# Reshaping a nanobody against RsbW

A glutamate sits on one strand of the serine-protein kinase RsbW, with a lysine two places before it and a valine two places after. This short stretch of acidic, basic and hydrophobic side chains is part of the site explored here, on RsbW from the Bacteroidota/Chlorobiota group.

Target sequence: MEKINKIRVSSSTKNLAKLRNFIEKNAIDSGIDDSTINQIIMSVDEACTNIIKHAHKFNENETIDVETKSDKGQFKIILMYKGKGFDPNDLSSPDMKEYFNNFKVGGLGVPIMKKFMNKIEYVRLNSDKNFLTLIKYL

Starting nanobody: EVQLVESGGGLVQAGESLRLSCAASGSTDDIHAMGWYRQPPGKQREGVAAIMGSGDTYYAESVKGRFAISKANAKNTVYLQMNSLRPEDTAVYYCKVYTFYADYWGQGTQVTVSS

Backbone model:
């Protein structure tokens, strides 16, 4: 019987609790302590909130695919989503400038992700597939 | 700044293989992902494959199982092994790198697959 390390949720803030439980279970199974789990969950919450608001514009017909991987002393959370994404590492891009303009009142999730995660990786294969990876060292 | 040089393109018959290379130079310590994109004749540029600094790979559905992306032990070179080529794989192939400051594109290399 394979471990469940993937989940698909509709793009709705109502699903953040379900996603948090999924992340927590997989992190516990990987031997991660509570303080680190909380840091991971806060980072995933910020990432998903940004996707819901910015890429999906609250369209609940959109989905976010989430996968966890634990290997080589790392715990990874991989978010795959359609729409206009942005590379949180590229501070000079037009996409990042649009992100800041759209979220200036509500604060910025990128500093939280960068504070709590050891690495953030991003790639966009085409106009409608984005892969965002949050990596915590164990 | 990062400079990219693609190589390995050419003319081949359907069913044959090619291997593309992309060598990055300059400020390469900040690279967190690399990828291959292509622009078929008369169409928009589309993503083909990507490899993360952490080693994870991603592929467009049209090439999954036929193409393989990899990187050299030196983190500065990415490869695209293209097997079982089809005429619809004909395109200019571009290397792209993602850094912590900016994204960079190569000049492109032509791949032509005849039937």
């Amino acid at each position: 019987m394979e471990k469940i390390n993937k989940i698909r949720v509709s793009s709705s803030t109502k699903n953040l609790a379900k996603l948090r439980n999924f992340i927590e279970k997989n992190a516990i199974d990987s031997g991660i302590d509570d303080s680190t789990i909380n840091q991971i969950i806060m980072s995933v919450d910020e990432a998903c909130t940004n996707i819901i608001k910015h890429a999906h514009k609250f369209n609940e017909n959109e989905t976010i695919d989430v996968e966890t991987k634990s290997d080589k002393g790392q715990f990874k959370i991989i978010l795959m989503y359609k729409g206009k994404g942005f590379d949180p590492n590229d501070l000079s891009s037009p996409d990042m400038k649009e992100y800041f303009n759209n979220f200036k009142v509500g604060g910025l999730g990128v500093p939280i992700m960068k504070k709590f995660m050891n690495k953030i990786e991003y790639v966009r294969l085409n106009s409608d597939k984005n892969f965002l990876t949050l990596i915590k060292y164990l | 700044e990062v400079q990219l040089v693609e190589s390995g393109g050419g003319l081949v018959q359907a069913g044959e293989s090619l291997r593309l290379s992309c060598a990055a130079s300059g400020s390469t310590d900040d690279i967190h992902a690399m990828g291959w994109y292509r622009q078929p004749p008369g169409k928009q540029r589309e993503g083909v494959a990507a490899i993360m600094g952490s080693g994870d790979t991603y592929y467009a559905e049209s090439v999954k199982g036929r193409f393989a992306i990899s990187k050299a032990n030196a983190k500065n070179t990415v490869y695209l092994q293209m097997n079982s080529l089809r005429p619809e794989d004909t395109a200019v192939y571009y290397c792209k790198v993602y850094t912590f400051y900016a994204d960079y594109w190569g000049q492109g290399t032509q791949v032509t697959v005849s039937s």

Every structure and outcome below came from prediction, with no affinity measured. Each variant was built on the best design so far, the incumbent, and compared with it. Residues are numbered sequentially along each chain, not by an antibody scheme.

## The three CDRs

The binder's CDR2 swap M52F ranked worse than the starting design. Neither version could be placed reliably on the target, so no contact explained why phenylalanine fared less well. Methionine stayed.

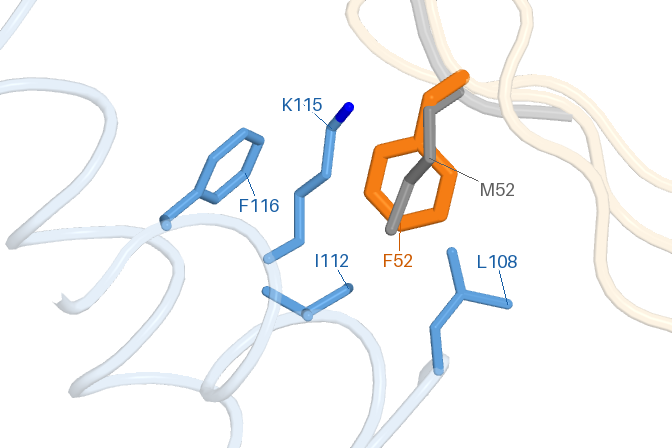
M52F near target L108, I112, K115 and F116, with the old binder laid onto the new pose, the old side chain gray, the new one orange and target residues blue. Here and below, any dashes link polar atoms that lie close in one sampled model; the text goes by what most predictions agree on, which may be fewer bonds.

With H32N in CDR1 and Y98T and F100D in CDR3, computed binding went up. A well-defined pose emerged: binder N32 rested against target E121, T98 grazed target D87, and D100 formed a salt bridge with target K119. Smaller polar side chains may have suited this charged surface better than rings, though no swap could be credited alone. This variant became the incumbent.

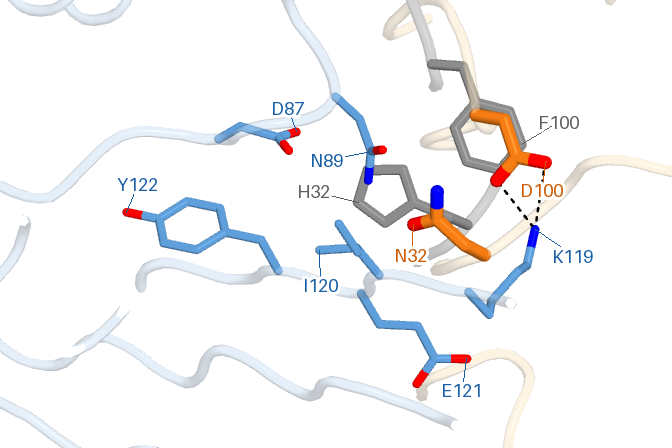
H32N and F100D, with target D87, N89, K119 and E121.

G53S in CDR2 was predicted to diminish binding. The glycine backbone had hydrogen-bonded to target E121, and with serine the pose became uncertain. Glycine needs little room and adopts backbone angles that other residues resist, either of which may have mattered here. It was kept.

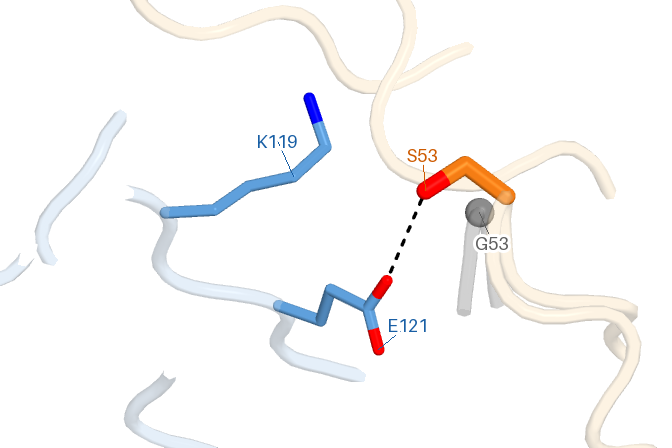
G53S beside target K119 and E121.

The variant combining I31L in CDR1 with S54T and Y59Q in CDR2 ranked far worse. Binder I31 and Y59 had only brushed target K119 and L125, respectively, whereas S54 had hydrogen-bonded to target E121 through both backbone and side chain. No dependable pose remained. Threonine's extra methyl group was a plausible but unproven cause, and all three swaps were dropped.

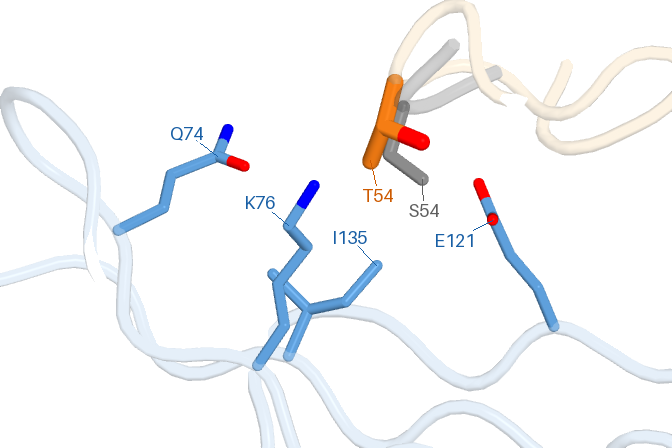
S54T among target Q74, K76, E121 and I135.

## Charged residues across the interface

Pairing Y59W in CDR2 with D103G in CDR3 was predicted to boost binding greatly. Binder D103 had sat near target D87 and D90, acid against acid, while G103 instead made a backbone hydrogen bond to that D90. The binder also gained backbone hydrogen bonds from D100 to target K114 and from A102 to the backbone of target N89.

W59 only skimmed target L125, as the tyrosine had. Relief of charge repulsion was therefore the likelier explanation, although the swaps were never separated. Both entered the incumbent.

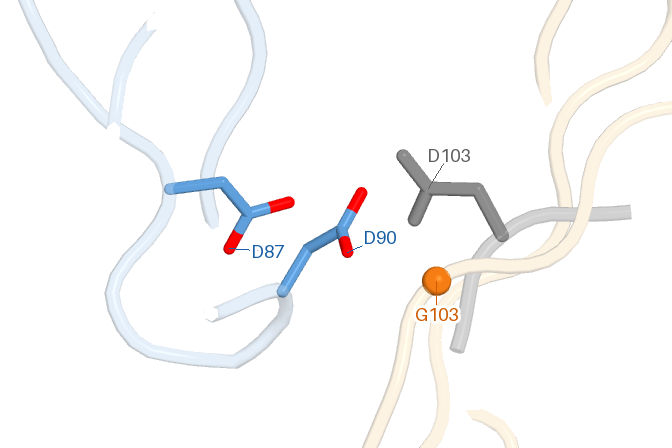
D103G with target D87 and D90.

Computed binding went down with D100E in CDR3. The backbone bond to target K114 survived, but the packing and salt bridge with target K119 were lost, and a new backbone bond between binder Y101 and target N89 did not compensate. One extra methylene apparently put the same charge in a less useful place, so aspartate remained.

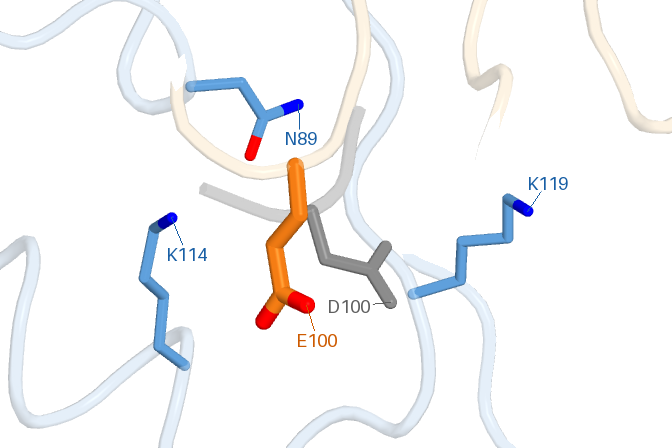
D100E with target N89, K114 and K119.

The CDR2 variant D56Y was expected to be a weaker binder. Aspartate had formed salt bridges with target K69 and K76, whereas tyrosine lay against those lysines and target I78. Hydrogen bonds from binder G47 to target N126 and from binder S54 to target K76 also disappeared. Packing seemed a poor substitute for charge pairing, and the swap was discarded.

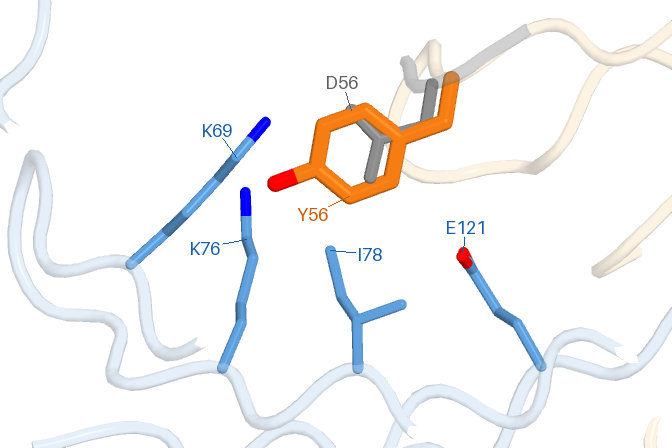
D56Y with target K69, K76, I78 and E121.

Together, D56F in CDR2 and K96H in CDR3 ranked far worse. They removed both the acid that paired with target K69 and K76 and the lysine that paired with target D90, leaving no reliable pose. Losing salt bridges in both loops probably contributed, though each swap's share was unknown. The incumbent stood.

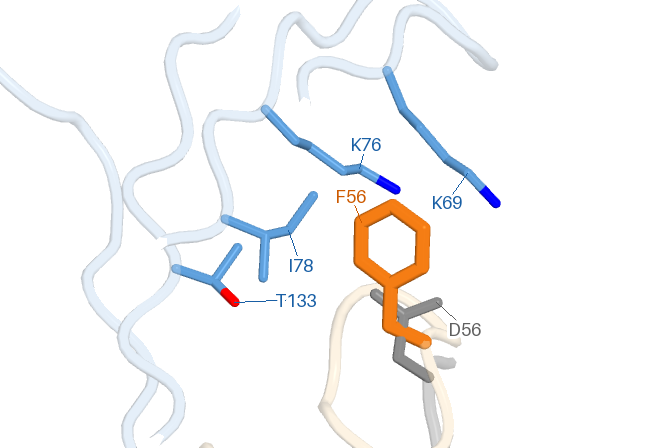
D56F with target K69, K76, I78 and T133.

## Polar side chains facing target E121 and D87

S54N in CDR2 was predicted to bind far worse. Serine had hydrogen-bonded to target K76 and E121, with its backbone also bonding to that glutamate, and asparagine left the binder without a settled position. The site appeared to need a small hydroxyl side chain more than polarity in general, consistent with the earlier variant containing threonine. Serine was retained.

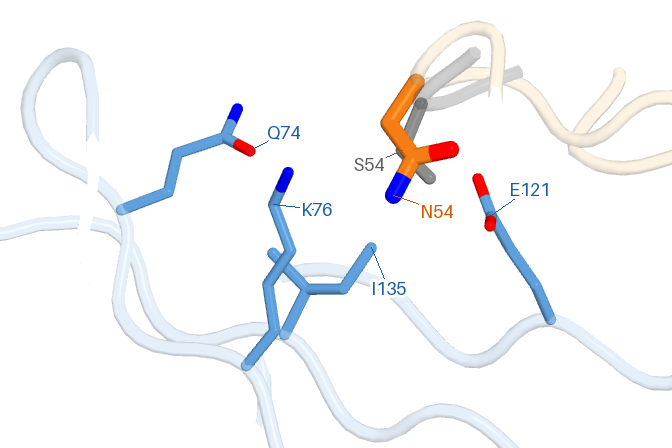
S54N among target Q74, K76, E121 and I135.

Computed binding fell sharply when N32Y, D56T and T98D were combined, one in each CDR. Binder N32 had by now only lightly touched the target; Y32 leaned on target K119 and E121 and hydrogen-bonded to the backbone of target Y122. However, T56 gave up the salt bridges for a faint contact with target K69, and D98 replaced light contacts with a negative charge near target D87.

Binder Y37 gained a hydrogen bond to the backbone of target R124, but binder G47, A50 and G53 lost their respective contacts with target N126, V123 and E121. The losses and repulsion presumably outweighed the gains, and nothing was carried forward.

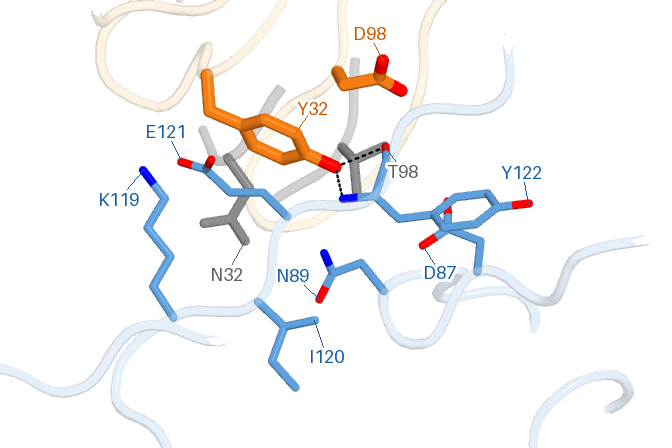
N32Y and T98D, with target D87, N89, K119, E121 and Y122.

## CDR3 along the target's N89 loop

A102V left computed binding about the same. Valine preserved alanine's backbone-to-backbone hydrogen bond with target N89, an interaction that many side chains can accommodate. The incumbent kept alanine.

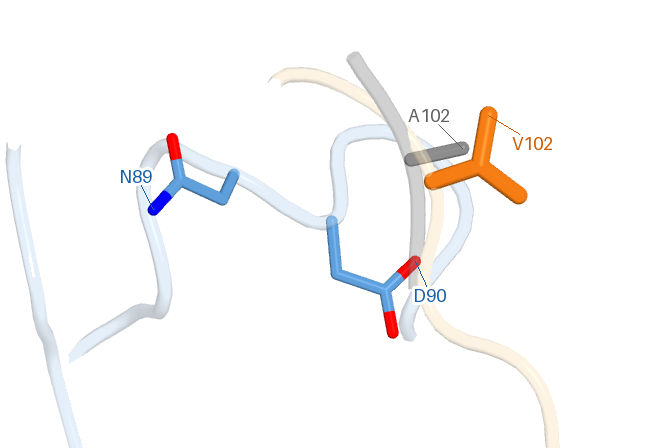
A102V beside target N89 and D90.

A102Q was predicted to bind better, and it became the incumbent. The same backbone bond persisted, while neighbouring binder Y101 gained its own backbone bond to target N89 and packed against target K114. Binder D56 also came near the like-charged target E121. Glutamine added no contact of its own, so it may have helped indirectly by adjusting the loop.

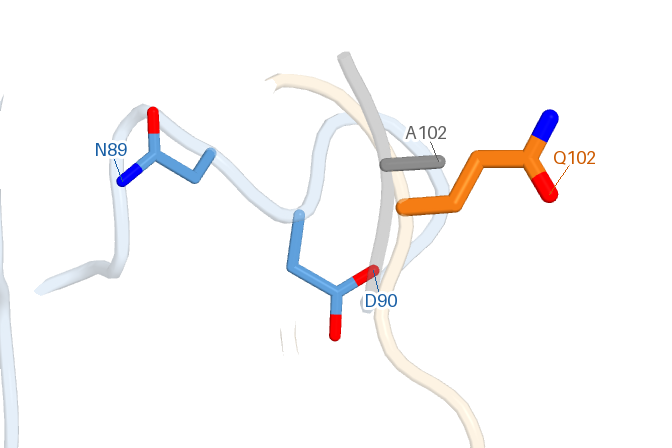
A102Q beside target N89 and D90.

The variant carrying N32K in CDR1 and T98Y in CDR3 was expected to be a much weaker binder. Binder N32 had grazed target N89 and K119 through E121, and T98 had nestled against target N89. After the swaps, no pose could be trusted. Lysine may have been repelled by target K119, or the restored tyrosine may have crowded the loop. Neither was kept.

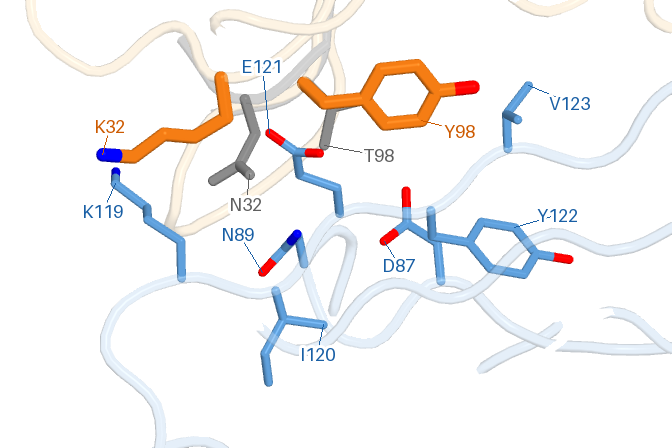
T98Y and N32K, with the variant laid onto the earlier design's pose near target D87, N89, K119 and E121.

Combining I31A in CDR1 with Q102G made little difference to the ranking. Binder position 31 had no lasting contact either way, and G102 kept the backbone bond to target N89. Binder Y101 lost its recently gained contacts, but D56 moved clear of target E121 and the backbone of binder D30 bonded to target K119. These changes may have cancelled out, and the incumbent was unchanged.

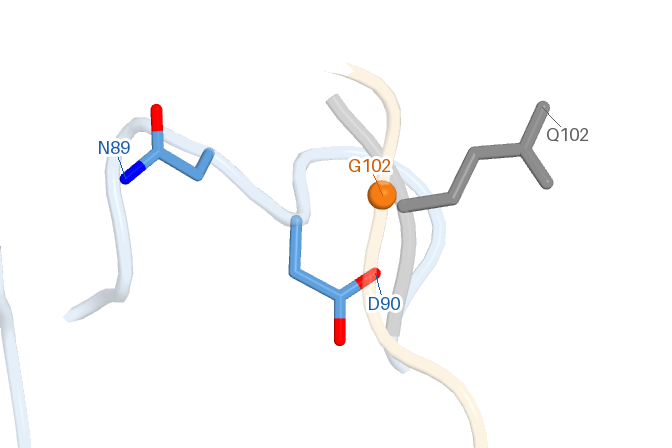
Q102G beside target N89 and D90.

## CDR2 and the target's strands

T57K ranked about level with the incumbent. Neither threonine nor lysine touched the target consistently, which probably explained the indifference to an added charge. The swap was not adopted.

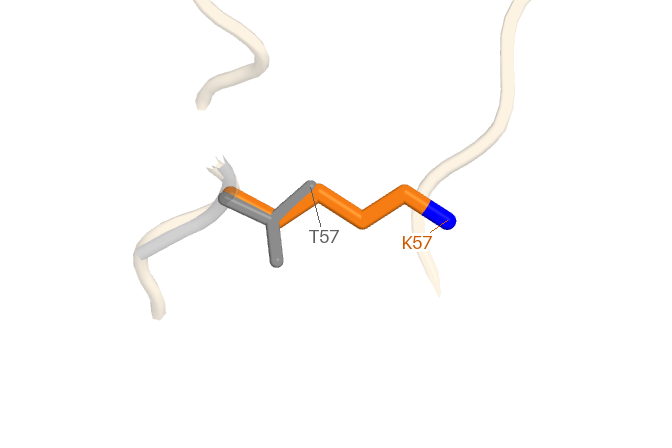
T57K, with no target residue close enough to be drawn.

With M52K, computed binding dropped steeply. Methionine had packed against target E121 and V123, and the lysine variant found no convincing pose. Although a nearby glutamate might seem to invite a positive charge, this position apparently depended on flexible, nonpolar packing. Methionine stayed.

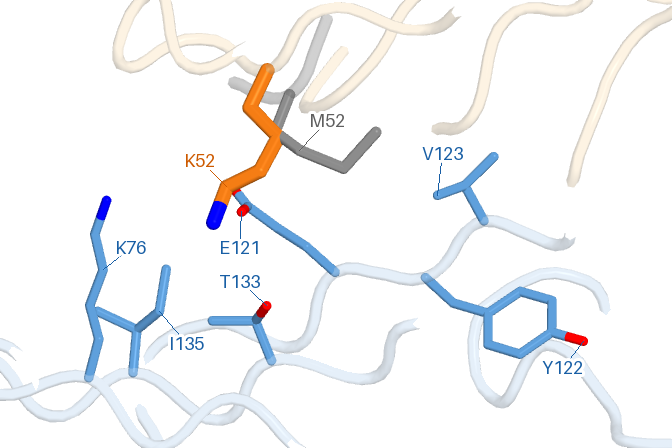
M52K, with the variant laid onto the earlier design's pose near target K76, E121, V123 and T133.

G53Y was predicted to bind worse. Tyrosine reached target K119, but the backbone bond to target E121 was gone. Binder S54 also lost its hydrogen bond to target K76, and D56 its salt bridge with target K69. As with serine, adding a side chain seemed to disturb the loop's fit, so glycine remained.

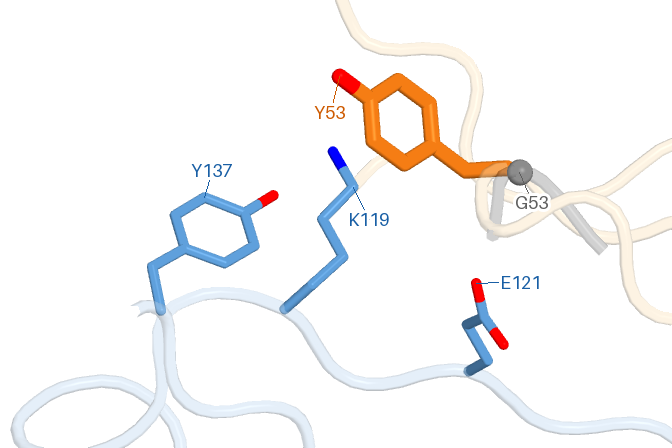
G53Y with target K119, E121 and Y137.

## What this target wants from a binder

The best design carried H32N, Y59W, Y98T, F100D, A102Q and D103G. It ranked far better than the start and had a confidently predicted interface.

Final nanobody: EVQLVESGGGLVQAGESLRLSCAASGSTDDINAMGWYRQPPGKQREGVAAIMGSGDTYWAESVKGRFAISKANAKNTVYLQMNSLRPEDTAVYYCKVTTDYQGYWGQGTQVTVSS

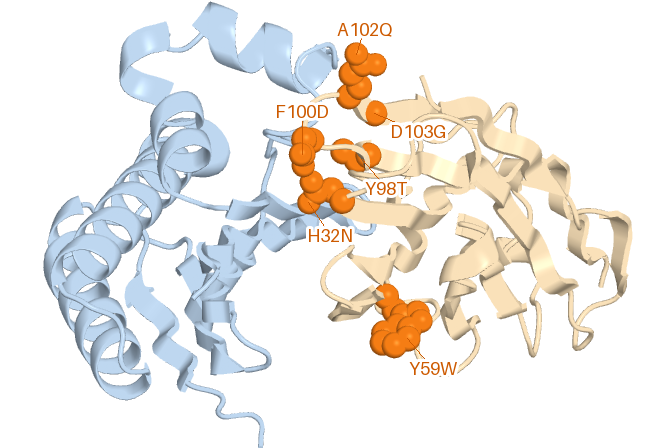
The whole final complex, with the target pale blue, the binder pale orange and side chains that differ from the start as orange spheres.

The predictions favored preserving the core of the binder's CDR2: nonpolar M52 against target E121 and V123, glycine at 53 and a small hydroxyl at 54 bonding to target E121, and acidic D56 paired with target K69 and K76. Binder A50 and Y58 added packing on target V123, with Y58 also meeting target F131, while framework E46 and G47 engaged target N126.

In CDR3, they favored basic K96 opposite target D90, compact T98 against target N89, and the short acid D100 opposite target K119. The backbone of binder residues 100 to 103 bonded to target K114, N89 and D90, with glutamine preferred over alanine at 102 and glycine at 103. Binder positions 31, 57 and 102 tolerated some change.

The models argued against enlarging binder residues 53 and 54, replacing M52 with a ring or a charge, lengthening D100, or trading salt bridges for aromatic packing. Less directly, because the evidence came from combined swaps, they also disfavored bulky residues at binder positions 32 and 98 and acids facing target D87 and D90.